Substitutions in a nanobody against a PadR family regulator

The target is a DNA-binding PadR family transcriptional regulator from Micromonosporaceae.

Target sequence: MSGPKLRVTPDVARLLQEFLQEPTQPRYGYDLMASTGFPSGKIYPMFAKLVAAEWLVKERENIDPAAEGRPVRHFYRINPDMIAVVRQELAALSQYIAPRPATALRPGFGHA

Starting nanobody, numbered sequentially along the chain: EVQLVESGGGLVQAGGSLRLSCVASGITIGGGPMAWYRQPPGNERDWVATIIDDRTDYADSVKGRFTVSRDNAKNTLYLQMNSLEPEDTATYYCWDYDDDIWGQGTLVTVSS

Here is the predicted structure of the unmutated complex.
């Protein structure tokens, strides 16, 4: 039996939508906690599952923490080879994600 | 070889305090995500607290009573548990997200 299948729950879908807004942009876990509202106890297991499925790539900063005076940070980006798969899965799950009000979807460009 | 070893568990009366330690070997702990989870007898493992860089996050059930901290010089993660309740009885595990490794656990028993 191959490894466990990736299940895209509504919460996982919400996390993936954050990555798809800027797919080339690396994202730090703390920033994603702030934007999604998920506590770390929820979001970090999701990162682990998505990295294991190769939907996300996990990387460490390339710094010397002693020289920088701070810990090494970790960041995630969507695997560019998986973007089409991720979008297809989100489209399949649209019935489980409540539609957002049009005013809540304004990205700061002043429409609707 | 990366190992996490928890200690500091024991029997304590309700209202009491304990300090758990999780000593890492085979890695130098930094700012990456580390967490405490607990498994009450006969139940699933529950998230307790996370530390990422210098930020902390707590489950609602322990907020205000538990404090997670990290001492990089001692390569050790701590959990200070105050105002303990019988519901806090569990085996406590530390988790290093980056290496996806768990400690063996330390038992905390809170008597009424």
């Amino acid at each position: 039996m191959s490894g466990p299948k990736l299940r895209v729950t509504p919460d996982v879908a919400r996390l993936l939508q954050e990555f798809l807004q800027e797919p080339t942009q690396p994202r730090y876990g703390y920033d994603l906690m702030a934007s999604t509202g998920f506590p770390s106890g929820k979001i970090y297991p999701m990162f682990a599952k998505l990295v294991a499925a190769e939907w996300l790539v996990k990387e460490r900063e390339n710094i010397d923490p002693a020289a920088e005076g701070r810990p090494v940070r970790h960041f995630y980006r969507i695997n560019p080879d998986m973007i089409a798969v991720v979008r297809q899965e989100l489209a399949a799950l649209s019935q489980y994600i409540a539609p957002r009000p049009a005013t809540a979807l304004r990205p700061g460009f002043g429409h609707a | 070889e990366v190992q996490l070893v928890e200690s500091g568990g024991g029997l304590v009366q309700a209202g009491g305090s304990l300090r758990l330690s999780c000593v890492a070997s085979g890695i130098t702990i930094g700012g990456g995500p580390m967490a405490w989870y607990r498994q009450p007898p006969g139940n699933e493992r529950d998230w307790v607290a996370t530390i990422i860089d210098d930020r902390t996050d707590y489950a609602d059930s322990v907020k205000g009573r538990f404090t997670v901290s990290r001492d990089n010089a001692k390569n050790t993660l701590y959990l200070q548990m105050n105002s303990l309740e019988p519901e806090d009885t569990a085996t406590y595990y530390c988790w290093d997200y980056d290496d996806d490794i768990w400690g063996q656990g330390t038992l905390v028993t809170v008597s009424s």

All structures and binding outcomes here are computational predictions, and none has been measured.

Trial 1. The variant carrying D53S in CDR2 and Y97R in CDR3 is predicted to behave as a poorer binder than the starting design. Neither molecule can be placed reliably on the target, so contacts offer no explanation, and the effects of the two substitutions cannot be separated. The starting sequence remains the working design.

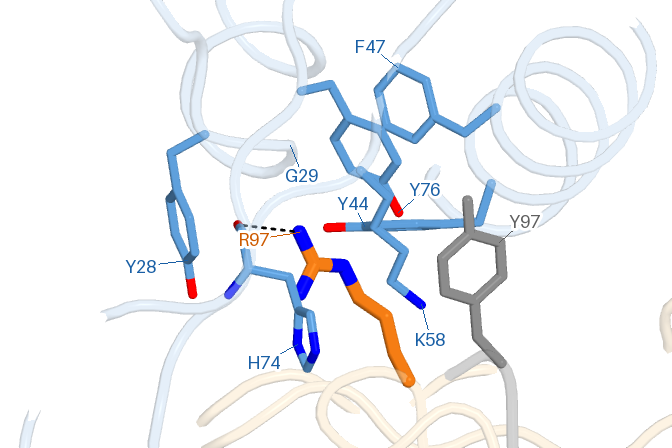
Y97R near target Tyr44, Lys58, His74 and Tyr76, with the old side chain in gray, the new one in orange and target residues in blue. Here and below, any dashes link polar atoms that lie close in one sampled model; only those that persist from model to model count as bonds in the text.

Trial 2. Against the target, the Y97D form is predicted to perform on a par with the working design. The model does now settle on a pose, in which binder Asp97 rests against target Tyr44 and engages target Lys58 through a salt bridge and a backbone hydrogen bond. A carboxylate is a natural partner for lysine, but the cost of stripping water from both charges may offset the gain. The substitution is not kept.

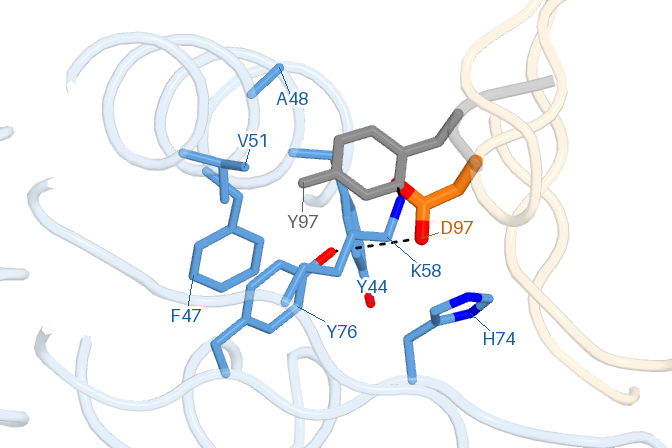
Y97D with target Tyr44, Lys58 and Tyr76.

Trial 3. With G31V in CDR1 and W95P in CDR3, the nanobody is expected to bind about as well as the working design. The pair stiffens the backbone and removes a large aromatic ring, yet the binding mode is uncertain both before and after. A tie between two such models says little about what either position tolerates, and neither substitution is retained.

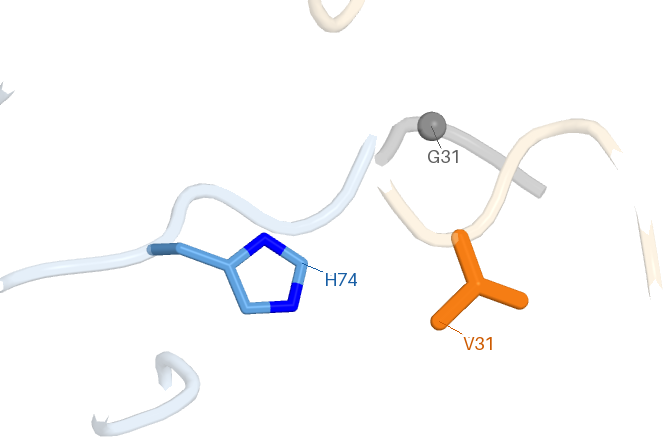
G31V near target His74, with the old binder laid onto the new pose.

Trial 4. Predicted affinity for the target after T50Y, in CDR2, is reduced. A small hydroxyl-bearing side chain gives way to a much longer aromatic one. The position may lack room for the ring, although without a dependable pose for either design this is conjecture. Thr50 stays.

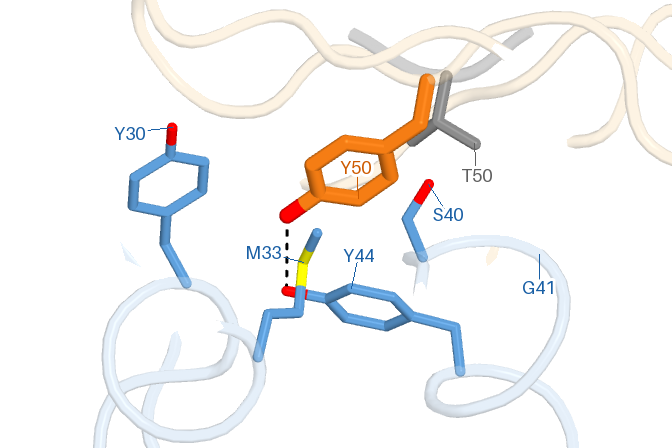
T50Y with target Tyr30, Met33, Ser40, Gly41 and Tyr44.

Trial 5. Upon substitution of G31K and Y97L together, the complex is predicted to form less readily. CDR1 gains a positive charge, and CDR3 gains a side chain that cannot form hydrogen bonds. The orientation on the target remains unresolved, and the loss cannot be assigned to either change. Both are discarded.

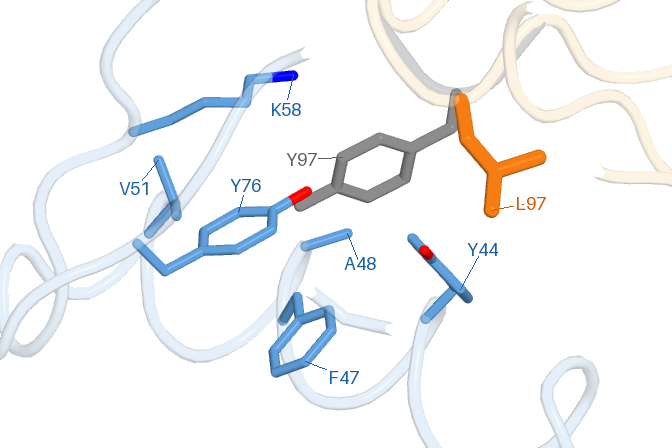
Y97L with target Tyr44, Phe47, Lys58 and Tyr76.

Trial 6. Y97Q is expected to strengthen the complex with the target. The nanobody takes up a defined pose, with Gln97 lying against Tyr44 on a target helix and reaching the target's strands, where its backbone hydrogen-bonds to Lys58 and its side chain to Tyr76. Aspartate made similar contacts with Tyr44 and Lys58 but lacked the bond to Tyr76. Glutamine's longer, neutral side chain, able both to donate and to accept hydrogen bonds, plausibly suits this partly aromatic, partly polar site better. The Y97Q variant becomes the working design.

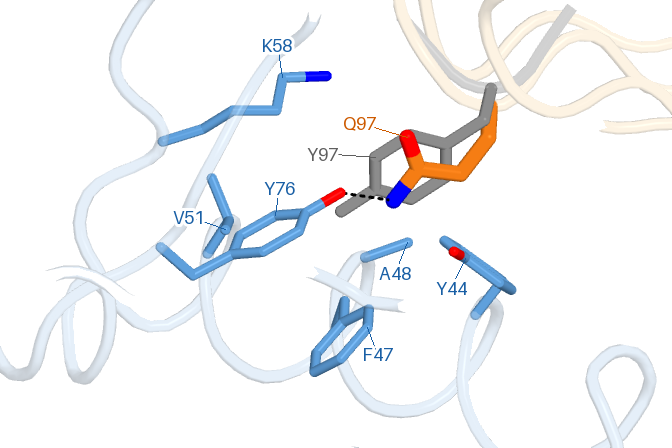
Y97Q with target Tyr44, Phe47, Lys58 and Tyr76.

Trial 7. Variant T50P is predicted to behave as a severely compromised binder. In the working design, Thr50 fits against target Ser40 and forms a hydrogen bond with it; with proline, the model no longer finds a reliable pose. Proline has no hydroxyl to offer the serine and may also distort the strand leading into the CDR2 loop. It is rejected.

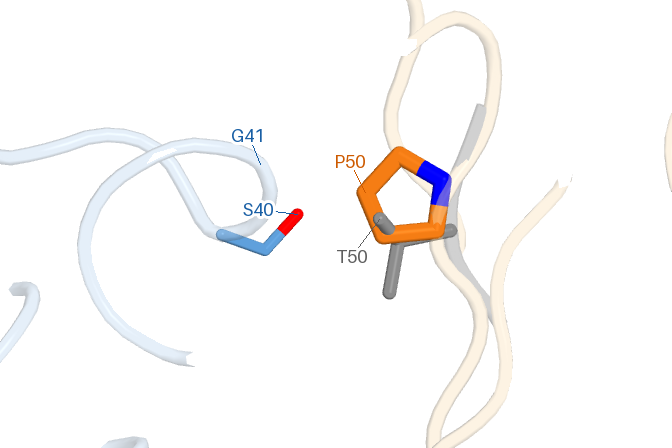
T50P near target Ser40 and Gly41, with the variant laid onto the earlier design's pose.

Trial 8. Against the target, the G31R form is predicted to perform worse than the working design. Glycine and arginine alike only graze Pro71 in a target loop, and the contacts that change lie elsewhere. Binder Asp98 gains a backbone hydrogen bond to target His74, but framework Tyr37 loses its hydrogen bond to the backbone of target Gly41, and framework Trp47 comes away from target Pro39. A substitution at the rim thus appears to shift the whole nanobody, at the expense of its framework contacts. Gly31 is retained.

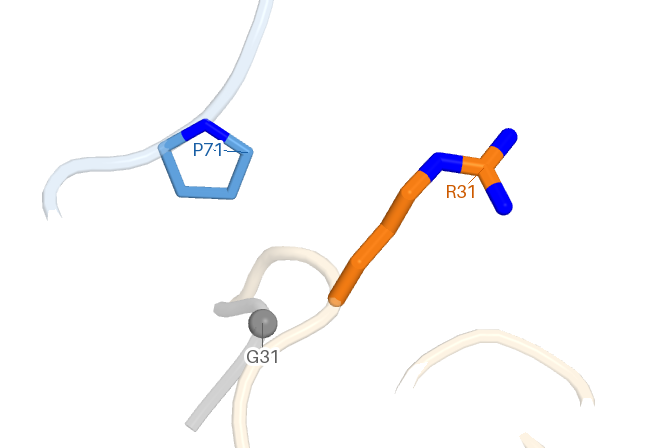
G31R beside target Pro71.

Trial 9. With T50R, the nanobody is expected to bind the target far more loosely. The close, hydrogen-bonded fit of Thr50 against target Ser40 is gone, and no credible pose replaces it. Arginine can donate hydrogen bonds but is probably too long for the space. Since tyrosine and proline also fare worse here, the position seems to need both threonine's small size and its hydroxyl. The working design is unchanged.

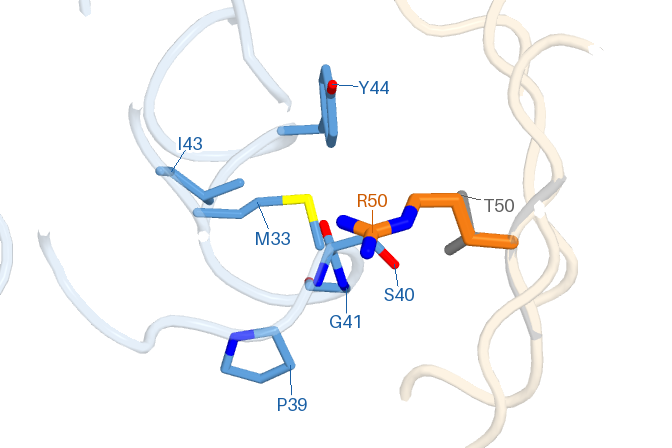
T50R near target Met33, Ser40, Gly41 and Tyr44, with the variant laid onto the earlier design's pose.

Trial 10. Predicted affinity after D98E, in CDR3, is reduced. Asp98 lies against target His74 and hydrogen-bonds to it, while its backbone bonds to target Lys58. Glu98 keeps the backbone bond and the packing, but trades the hydrogen bond with His74 for a salt bridge to target Arg60. The extra methylene seems to carry the carboxylate past the histidine, and an ion pair between two flexible side chains may be poor compensation. Asp98 stays.

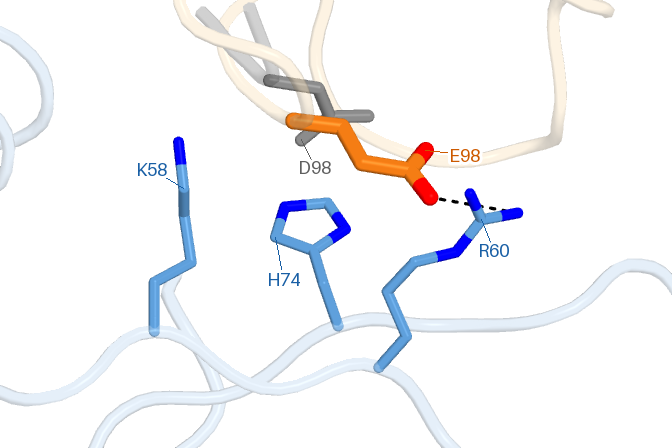
D98E with target Lys58, Arg60 and His74.

Trial 11. Upon D53R, the complex is predicted to form much less readily. Asp53 in CDR2 makes a hydrogen bond with target Tyr30 and a salt bridge with target Arg73, whereas the variant has no well-defined binding mode. Reversing the charge would put a bulky cation beside the target's arginine, so repulsion and crowding are both plausible causes. The substitution is dropped.

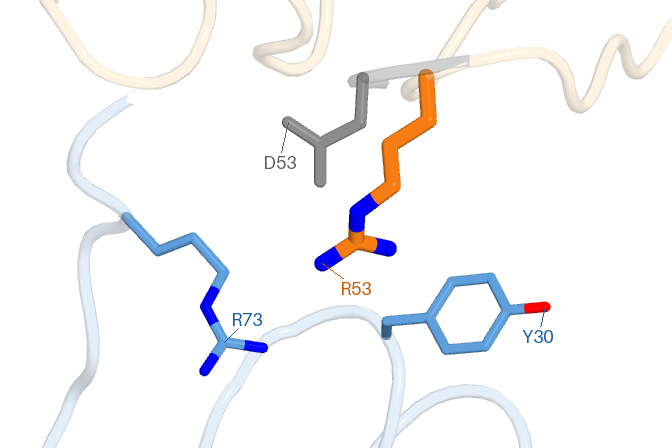
D53R with target Tyr30 and Arg73.

Trial 12. W95Y is expected to weaken the complex greatly. Trp95 in CDR3 spreads across Tyr44, Pro45 and Ala48 on the target's helical surface, and with tyrosine in its place the pose becomes uncertain. The smaller, more polar ring probably cannot cover this patch as the indole does. The tie that included W95P in trial 3 is no evidence against this, because that comparison had no defined interface to lose. Trp95 is kept.

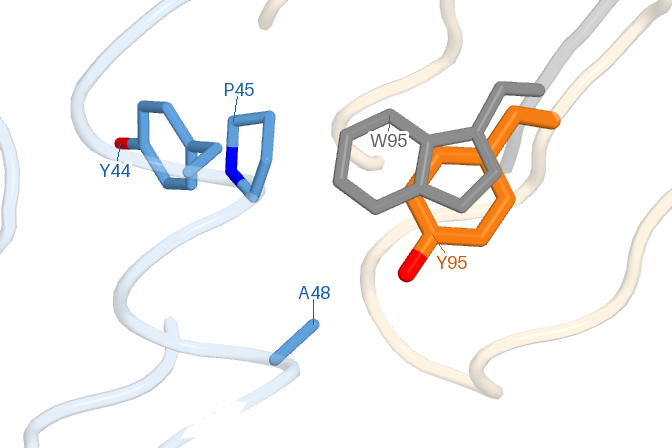
W95Y with target Tyr44, Pro45 and Ala48.

Trial 13. Variant D53G is predicted to behave as a binder equivalent to the working design. The hydrogen bond to target Tyr30 and the salt bridge to target Arg73 disappear, leaving Gly53 in only glancing contact with target Pro71. These polar contacts apparently contribute little net benefit, or added loop flexibility makes up for them. The damage from D53R therefore more likely comes from what arginine introduces than from what it removes. With no gain, the working design keeps Asp53.

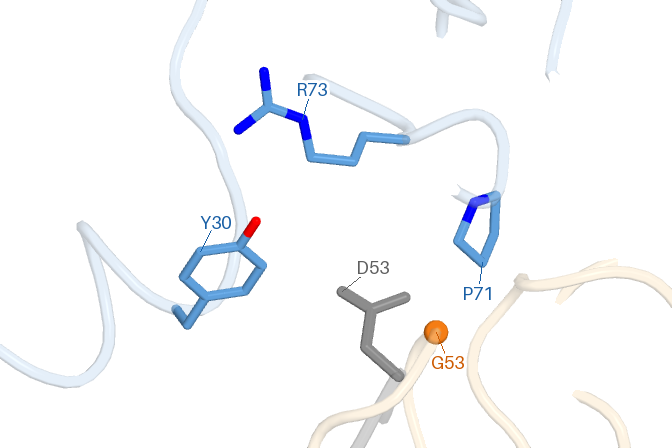
D53G with target Tyr30, Pro71 and Arg73.

Trial 14. Against the target, the form carrying P33Y in CDR1 and D98G in CDR3 is predicted to perform far worse than the working design. Beforehand, Pro33 sits against target Tyr44 and Asp98 engages target Lys58 and His74; afterward, the nanobody cannot be positioned with confidence. Tyrosine could crowd Tyr44, and glycine removes the side chain that meets His74. Either or both may be responsible, and neither is carried forward.

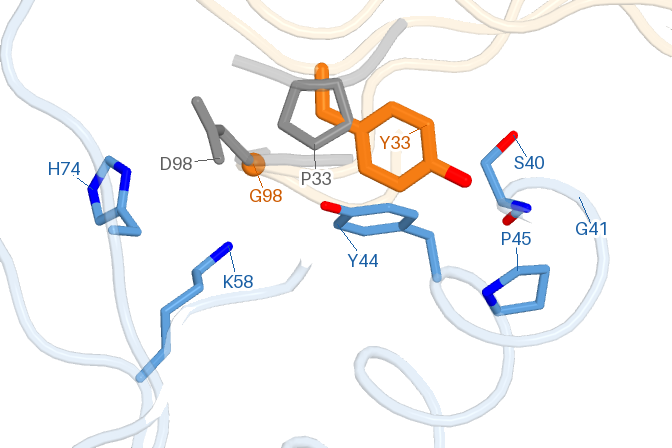
P33Y and D98G near target Tyr44, Pro45, Lys58 and His74, with the variant laid onto the earlier design's pose.

Trial 15. With D57Q in CDR2 and D100E in CDR3, the nanobody is expected to bind far more loosely. Asp57 hydrogen-bonds to both the backbone and the side chain of target Ser40, while Asp100 merely brushes target Ala48. The variant yields no trustworthy pose. Disruption at Ser40 is the likelier cause, since a longer, neutral amide may not reproduce the carboxylate's geometry, but neither substitution is tested alone. Both are rejected.

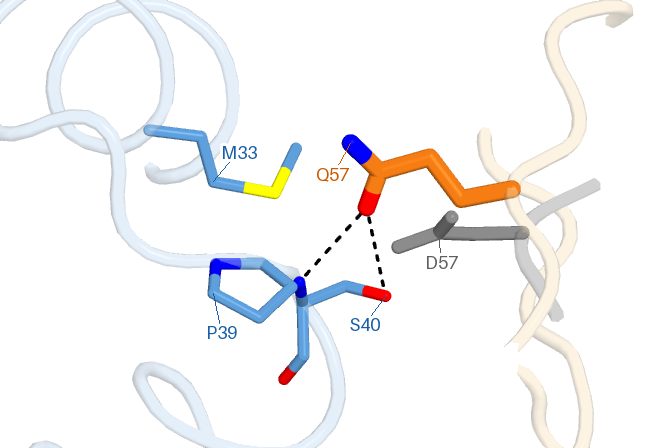
D57Q with target Met33, Pro39 and Ser40.

Trial 16. Predicted affinity after I29F in CDR1 and R55H in CDR2 is greatly improved. Position 29 makes no persistent target contact as either residue. Arg55 lies against target Tyr30, and His55 meets both Tyr30 and Tyr28. Its neighbors gain contacts too: binder Asp53 hydrogen-bonds to target Tyr28, Asp54 forms a salt bridge with target Arg73, and Asp57 rests against target Met33. A compact ring may nest among the tyrosines better than arginine does and let CDR2 settle closer. Phe29 could nevertheless help by shaping CDR1, so the credit belongs to the pair. Both enter the working design.

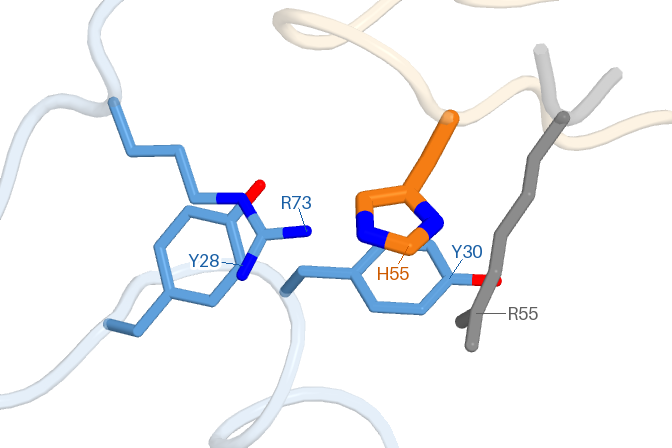
R55H with target Tyr28, Tyr30 and Arg73.

Trial 17. Upon P33V, the complex is predicted to form more readily. Valine keeps proline's contact with target Tyr44, and the new interactions arise elsewhere: framework Tyr37 closes against target Gly41, and binder Asp53 hydrogen-bonds to the side chain and backbone of target His74. Valine remains small and nonpolar while lifting proline's constraint on the backbone, which may allow the nanobody to seat more snugly. The substitution joins the working design.

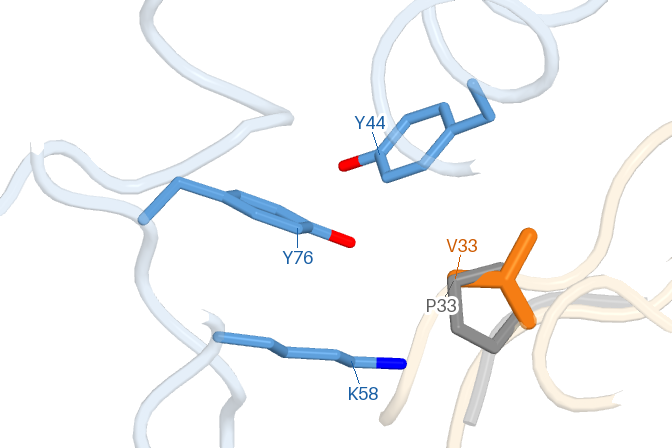
P33V with target Tyr44, Lys58 and Tyr76.

The best design overall carries I29F, P33V, R55H and Y97Q. It is predicted to bind far better than the starting nanobody, and its interface is modelled with confidence.

Final sequence: EVQLVESGGGLVQAGGSLRLSCVASGITFGGGVMAWYRQPPGNERDWVATIIDDHTDYADSVKGRFTVSRDNAKNTLYLQMNSLEPEDTATYYCWDQDDDIWGQGTLVTVSS

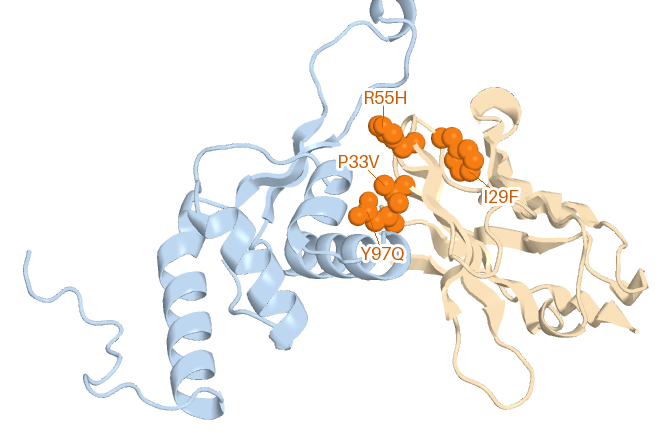
The final complex, with the target in pale blue, the binder in pale orange and the side chains that differ from the start as orange spheres.

The predictions favor a binder that surrounds target Tyr44 with nonpolar surface: a small side chain such as valine at 33, isoleucine at 52, and tryptophan at 95, which also covers target Pro45. Neutral, polar glutamine is preferred at 97, where in the final model it hydrogen-bonds to target Lys58, Tyr76 and the Tyr44 backbone. Around target Ser40 they favor the short hydrogen-bonding side chains of Thr50 and Asp57, with framework Tyr37 and Trp47 seated against the target's Pro39 and Gly41.

At target Tyr28 and Tyr30, the favored residue is histidine at 55, tested only together with Phe29. Acidic side chains complement the target's basic ones, with binder Asp54 facing Arg73, Asp98 facing Lys58 and Asp100 facing Lys49. Asp53 also makes polar contacts, although glycine served about as well at an earlier stage.

The predictions argue against arginine at 31 or 53, a bulky residue or proline at 50, tyrosine at 95 and glutamate at 98. They also disfavor the pairs P33Y with D98G and D57Q with D100E. A new salt bridge does not by itself improve predicted binding to this target, where side-chain length and fit appear to matter at least as much as charge.